# Side-chain replacements in a minibinder for a Xanthomonas nucleotidyltransferase

The target is a nucleotidyltransferase from Xanthomonas.

Target sequence: MSLEVTSHRSAIRRLVASHGATNPRLVGAGSPNVDASILVDLKPGTSDADMTRLHAELEELLRGRIDLLTPRDVPARQRATLLQGVQVI

Starting binder sequence: MAKVYFVTTTDGESVAENVENGSEGLALNIAMRDEAGRWHLYFVANEPVSEAEAIRRIKRFLREHGAFPYTIELIDD

Predicted structure:
């Protein structure tokens, strides 16, 4: 499935900011079962519930399956590989 | 594909807190401490720079923030 992340850049950035996260960027696909992987940084105090809602809203916006990741979610051995394809959103 | 520079350092907290330099052609994308308390930092080149220049810029940034001793490795492939 093709996702048009660049055509939804402003909406993605607004959703990310509204849920206490920042710095959205596309990274290399971390799973074969998703259409895109998005890495974000969390502001202090951001809850798991915020991230769950953000994930659901991003999937609805983009009409596809998304991995929503933070640095803690990426095992050390995978970090460089995921970042080789990074694109700021 | 973007070139990724992997850095380890024991004194990386100041670097990890100062991530505002994305306009310098290198962006700090991930900064995490391992179980031993050492920082693992991943810098990504977002413009074409030579390896020697990228390493020089990373070294300067690390020195400015007191992050030493350190190692720097270009992750190839």
């Amino acid at each position: 499935m093709s996702l048009e992340v660049t055509s939804h850049r402003s909406a993605i950035r607004r959703l990310v900011a509204s849920h206490g996260a920042t710095n959205p960027r596309l990274v290399g696909a971390g799973s074969p079962n998703v259409d895109a992987s998005i890495l974000v940084d969390l502001k202090p105090g951001t809850s798991d519930a915020d991230m769950t809602r953000l994930h659901a809203e991003l999937e609805e916006l983009l009409r596809g399956r998304i991995d929503l990741l933070t640095p803690r979610d990426v095992p050390a051995r995978q970090r460089a590989t995921l970042l080789q394809g990074v694109q700021v959103i | 594909m973007a070139k990724v520079y992997f850095v380890t350092t024991t004194d990386g907290e100041s670097v990890a807190e100062n991530v505002e330099n994305g306009s310098e052609g290198l962006a700090l994308n991930i900064a995490m401490r391992d179980e031993a308390g050492r920082w693992h930092l991943y810098f990504v080149a977002n413009e074409p720079v030579s390896e020697a220049e990228a390493i020089r810029r990373i070294k300067r940034f690390l020195r400015e923030h007191g992050a030493f001793p350190y190692t720097i490795e270009l992750i190839d492939d």

All structures and outcomes here are computed predictions, and none has been measured in an experiment.

## Design 1: N29S and I75M

Problem: The starting binder is the first incumbent, or best design so far. How does it fare with serine at 29 in strand 2 and methionine at 75 in strand 4?

Solution: Predicted binding is far weaker. Binder N29 hydrogen-bonds to target R25 and packs against L83, while binder I75 rests on target A80. The variant has no reliable placement on the target, and this comparison cannot separate the two replacements.

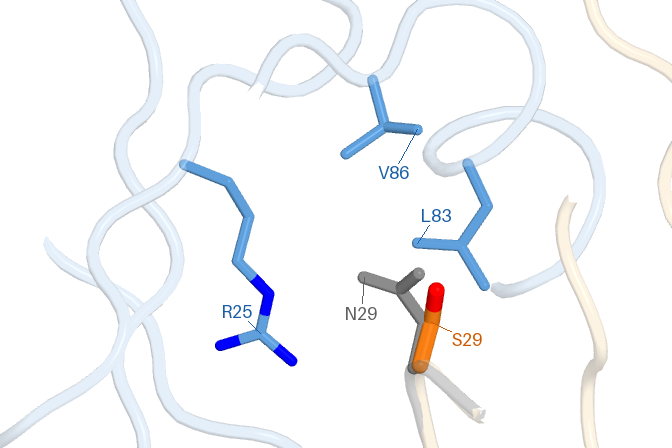
N29S overlaid on the incumbent's pose, with the old side chain gray, the new one orange and target R25, L83 and V86 blue. Only one of the repeated predictions is pictured each time, with dashes for its possible hydrogen bonds; the discussion ignores those that don't recur across predictions.

## Design 2: D77E

Problem: What happens when the binder's terminal aspartate becomes glutamate?

Solution: The prediction is about level, so the incumbent stays. Either residue only grazes target Q84, which may explain why a longer side chain with the same charge matters little.

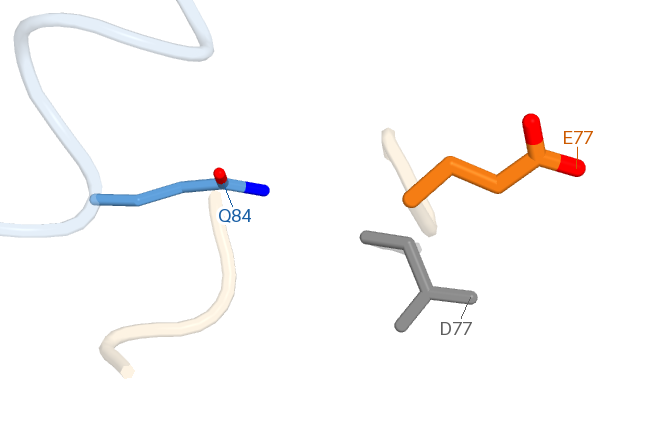
D77E beside target Q84.

## Design 3: N29T

Problem: How does threonine compare with asparagine at binder position 29?

Solution: It comes out far behind in the prediction, with no dependable bound structure. Threonine is polar but shorter and branched, so it may be unable to reproduce asparagine's hydrogen bonding with target R25.

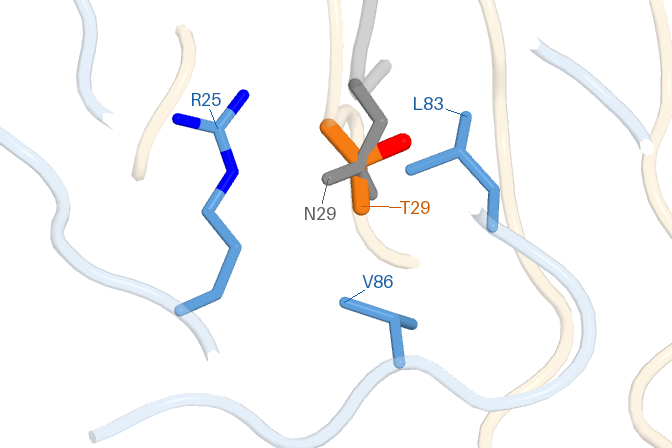
N29T with target R25, L83 and V86.

## Design 4: M1Y

Problem: What does tyrosine do in place of the binder's first residue?

Solution: Predicted binding becomes much weaker. The flexible methionine lies against target Q84, whereas the tyrosine variant cannot be placed with confidence. That single loop contact does not explain so large an effect.

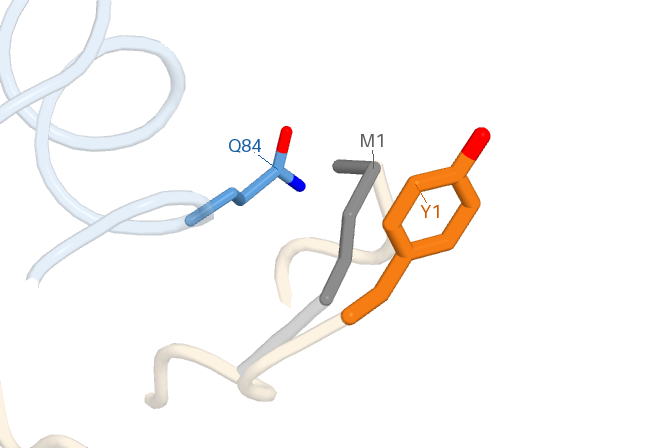
M1Y laid onto the incumbent's pose near target Q84.

## Design 5: Y42F and D77L

Problem: Binder Y42, in strand 3, loses its hydroxyl, and the terminal aspartate becomes leucine. Where does this design land?

Solution: It falls far behind in the prediction. The incumbent's tyrosine packs against target R79, A80 and L83, but the variant's position is uncertain. The hydroxyl may matter, although the hydrophobic terminus could also be responsible.

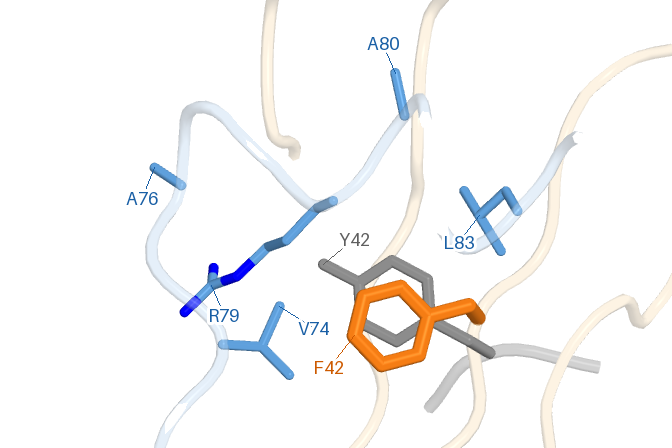
Y42F among target V74, A76, R79, A80 and L83.

## Design 6: I75H

Problem: How does histidine serve at position 75 in the binder's fourth strand?

Solution: Predicted binding is much weaker, and no convincing complex forms. Isoleucine offers a hydrocarbon surface to the methyl group of target A80, which histidine's polar ring probably matches less well.

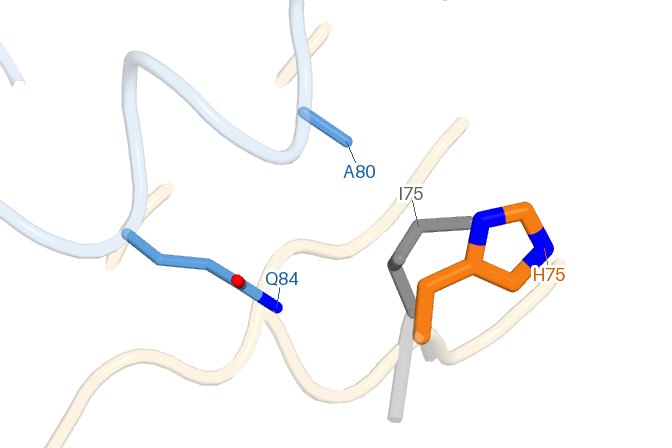
I75H superimposed on the incumbent's pose, with target A80 and Q84.

## Design 7: M32E

Problem: What follows from placing glutamate at binder position 32, in strand 2?

Solution: The design comes out far behind in the prediction and lacks a trustworthy pose. Methionine packs against target P71, R72 and R79. Two arginines might seem to invite an acid, but their long carbon stems and the proline ring may instead favor a nonpolar partner.

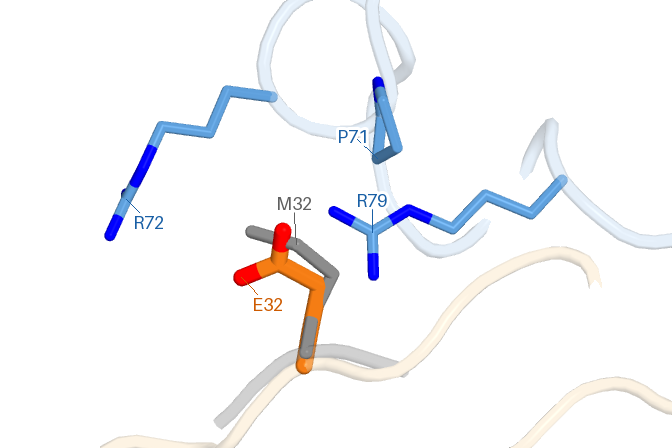
M32E with target P71, R72 and R79.

## Design 8: M1A and Y42D

Problem: How does the binder fare with alanine at 1 and aspartate at 42?

Solution: Far weaker binding is predicted, with no settled arrangement. Alanine shortens the side chain that meets target Q84, and aspartate puts a charge where a ring covers target A80 and L83. Either change could contribute.

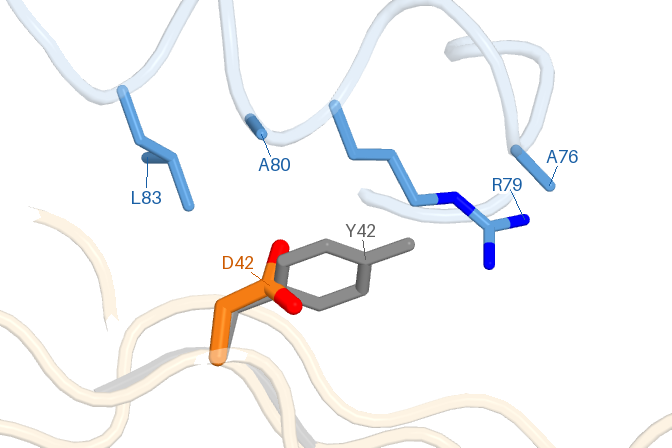
Y42D laid onto the incumbent's pose, with target A76, R79, A80 and L83.

## Design 9: Y42Q

Problem: What is the effect of uncharged glutamine alone at binder position 42?

Solution: This design trails far behind in the prediction, and its interface is unresolved. Glutamine can form hydrogen bonds but presumably cannot replace tyrosine's broad face against the target helix bearing R79, A80 and L83.

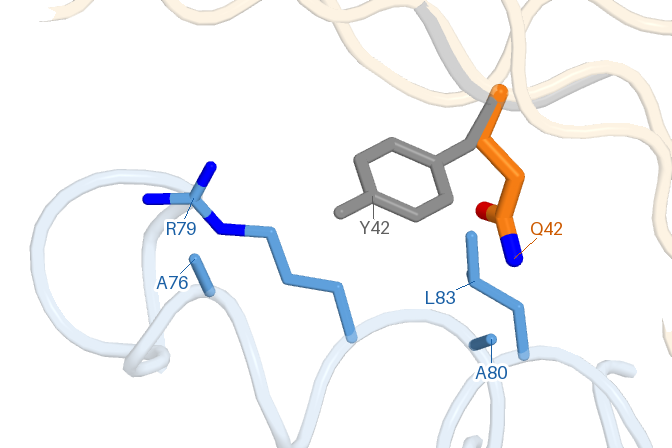
Y42Q overlaid on the incumbent's pose, with target A76, R79, A80 and L83.

## Design 10: I75M

Problem: What does methionine at binder position 75 do when N29 is retained?

Solution: Predicted binding is far weaker, without a reliable pose. Methionine is hydrophobic but more flexible than isoleucine, suggesting that shape matters against target A80. Because I75M alone causes a large loss, design 1 says little about N29S.

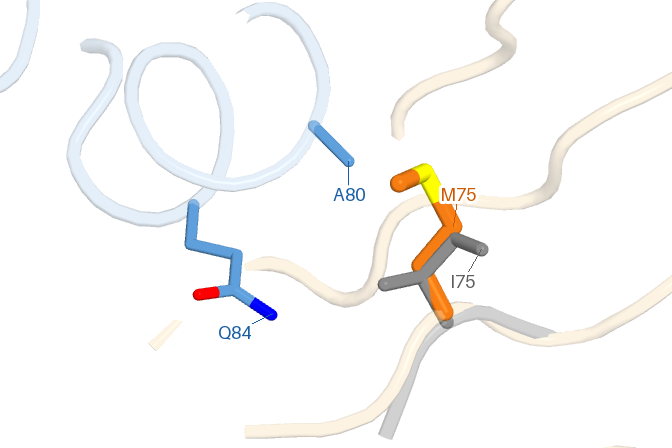
I75M placed on the incumbent's pose beside target A80 and Q84.

## Design 11: Y42V

Problem: How does small, nonpolar valine perform at binder position 42?

Solution: The prediction puts it far behind and finds no firm placement. Valine probably lacks the reach to span target R79, A80 and L83 as tyrosine does.

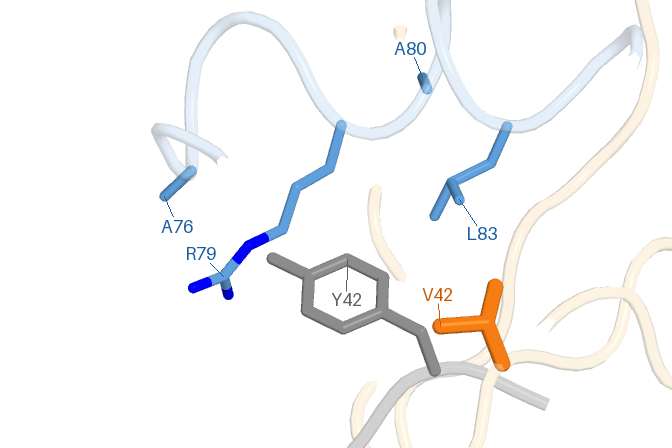
Y42V near target A76, R79, A80 and L83.

## Design 12: Y42W

Problem: How does large, aromatic tryptophan perform at the same position?

Solution: Predicted binding is again much weaker, and the pose is uncertain. Since smaller and larger side chains both lose, the surface around target R79 and L83 seems to favor tyrosine's particular shape, perhaps including its hydroxyl.

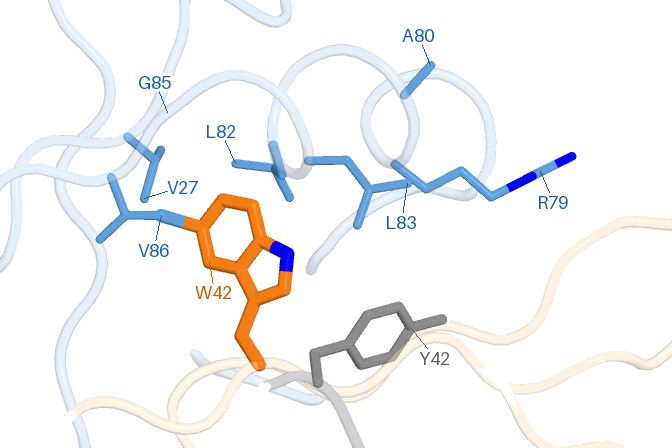
Y42W with target V27, R79, A80, L82, L83, G85 and V86.

## Design 13: I75Y and D76S

Problem: What happens when neighbors in binder strand 4 become tyrosine and serine?

Solution: Predicted binding is essentially unchanged, and the starting binder remains the incumbent. Binder Y75 keeps the contact with target A80, adds packing against T81 and Q84, and hydrogen-bonds to T81. Binder S76 loses aspartate's faint contact with target Q84. Tyrosine's extra contacts may compensate for losing isoleucine's fit, but neither replacement is tested alone.

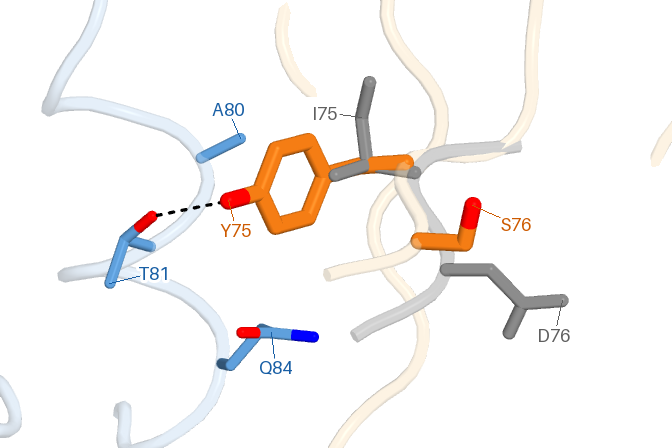
I75Y and D76S with target A80, T81 and Q84.

## Design 14: D76A

Problem: How does alanine alone at binder position 76 compare with the incumbent?

Solution: It comes out ahead in the prediction, and D76A is carried forward. Where aspartate only brushes target Q84, alanine packs against it, and binder A2 gains a backbone hydrogen bond to the same residue. Removing a charged, strongly hydrated group may let the strand settle closer.

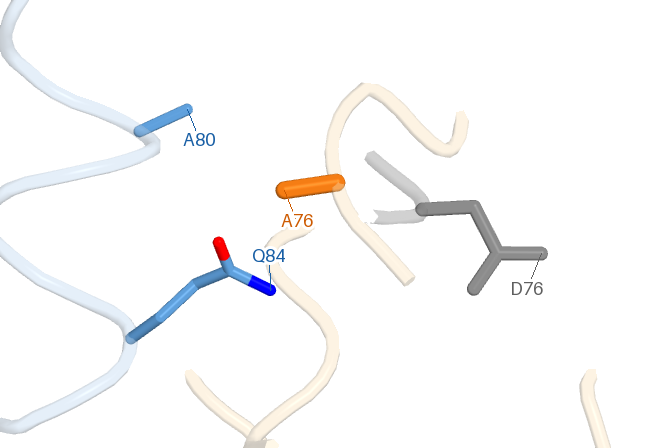
D76A beside target A80 and Q84.

## Design 15: N29L

Problem: With D76A in place, what does leucine do at binder position 29?

Solution: Predicted binding is far weaker, with no credible pose. The incumbent's asparagine packs against target L83 and V86 while hydrogen-bonding to R25. Leucine is similar in size but lacks the amide, so this loss and threonine's suggest a need for precisely placed polar atoms.

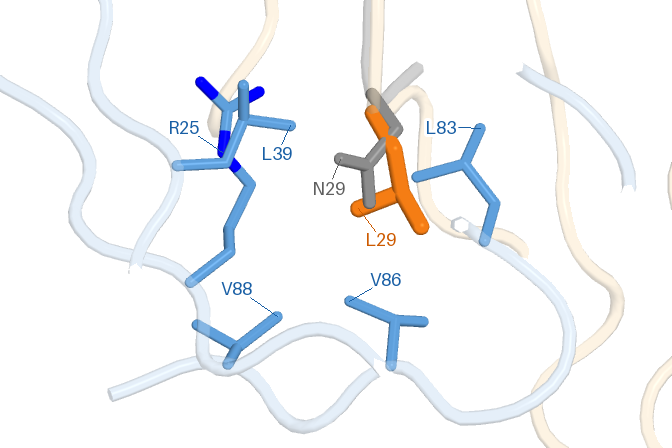
N29L among target R25, L39, L83, V86 and V88.

## Design 16: E20H

Problem: What results when glutamate 20, in a binder loop, becomes histidine?

Solution: Predicted binding is stronger, and E20H joins D76A in the incumbent. Glutamate packs only against target N23. Histidine keeps that contact and adds both packing and a hydrogen bond with target R25. Its ring appears to suit this arginine better than the acid does.

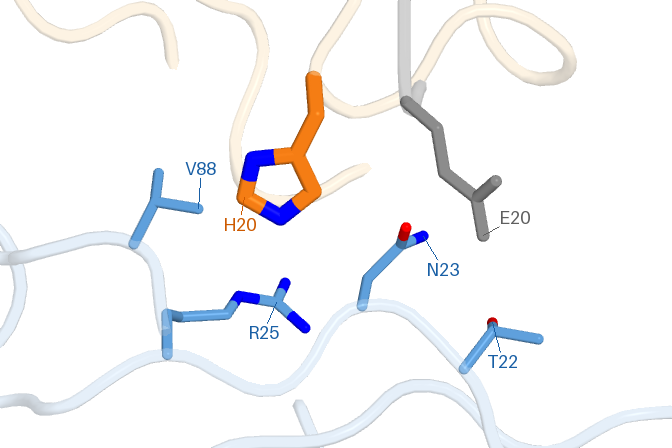
E20H with target T22, N23, R25 and V88.

## Design 17: V19R and D77A

Problem: How does the incumbent respond to arginine at loop position 19 and alanine at its last position?

Solution: The pair comes out ahead in the prediction, and both are kept. Binder V19 hardly reaches target N23, R25 and D41, whereas R19 forms a salt bridge with D41, despite approaching the like charge of R25. Binder residue 77 hydrogen-bonds to target Q84 through its backbone before and after.

Some packing is lost, between binder V4 and target Q84 and between binder H20 and target N23 and R25. The salt bridge plausibly outweighs these costs, but its effect cannot be separated from that of D77A.

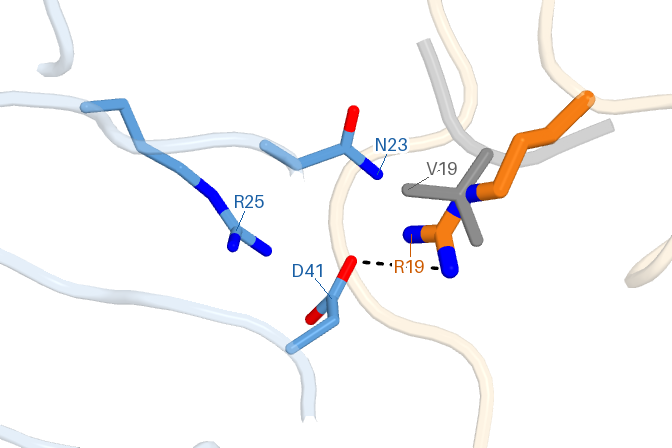
V19R with target N23, R25 and D41.

## Design 18: M1Y

Problem: How does tyrosine at binder position 1 fare on the current incumbent?

Solution: Predicted binding is weaker, though the drop is smaller than in design 4, and methionine stays. Both residues pack against target Q84. Binder A2 gains a backbone-to-backbone hydrogen bond with Q84, and binder V4 regains its packing there, but binder Y42 loses a hydrogen bond to target R79. The ring may shift the binder at that bond's expense.

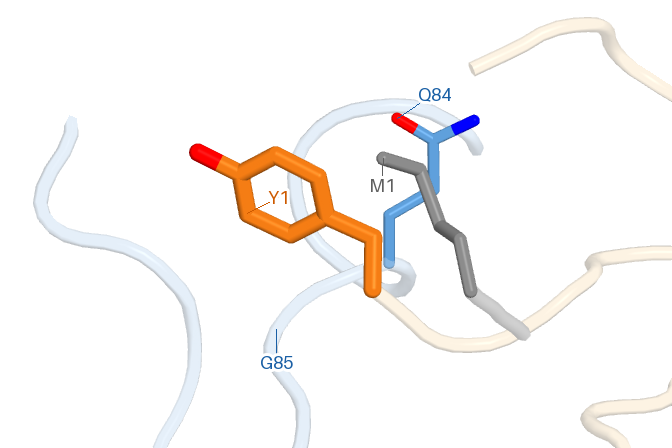
M1Y near target Q84 and G85.

## What this target wants from a binder

The best overall is design 17, which carries V19R, E20H, D76A and D77A and comes out far ahead of the start in the prediction, with a confidently modelled interface.

Final binder sequence: MAKVYFVTTTDGESVAENRHNGSEGLALNIAMRDEAGRWHLYFVANEPVSEAEAIRRIKRFLREHGAFPYTIELIAA

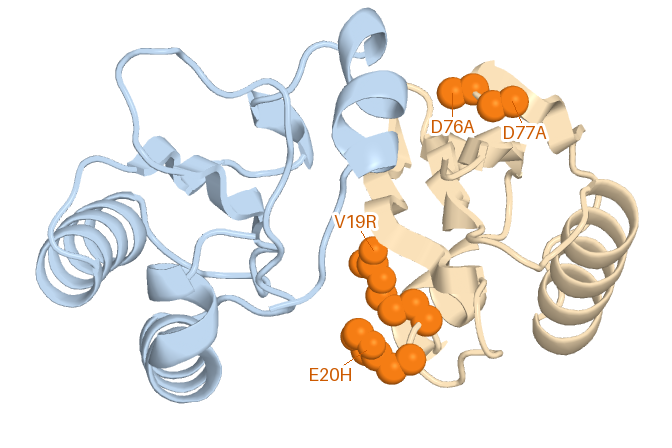
The final complex, with the target pale blue, the binder pale orange and the side chains that differ from the start as orange spheres.

The predictions favor a binder sheet that covers target P71, R79, A80 and L83 with closely fitting side chains. On the binder, that means tyrosine at 42 to pack and hydrogen-bond with target R79, asparagine at 29 for target R25, nonpolar methionine at 32 and isoleucine at 75, where tyrosine is tolerated alongside D76S. Binder V4, I30 and V44 add hydrophobic packing, although they are never varied.

At the edges, the predictions favor binder M1 and a small alanine at 76 against target Q84, which also takes backbone hydrogen bonds from both ends of the binder. They also favor histidine at 20, and arginine at 19 facing target D41, together with alanine at 77. They disfavor tyrosine at 1, threonine or leucine at 29, glutamate at 32, histidine or methionine at 75, and every tested design that gives up Y42.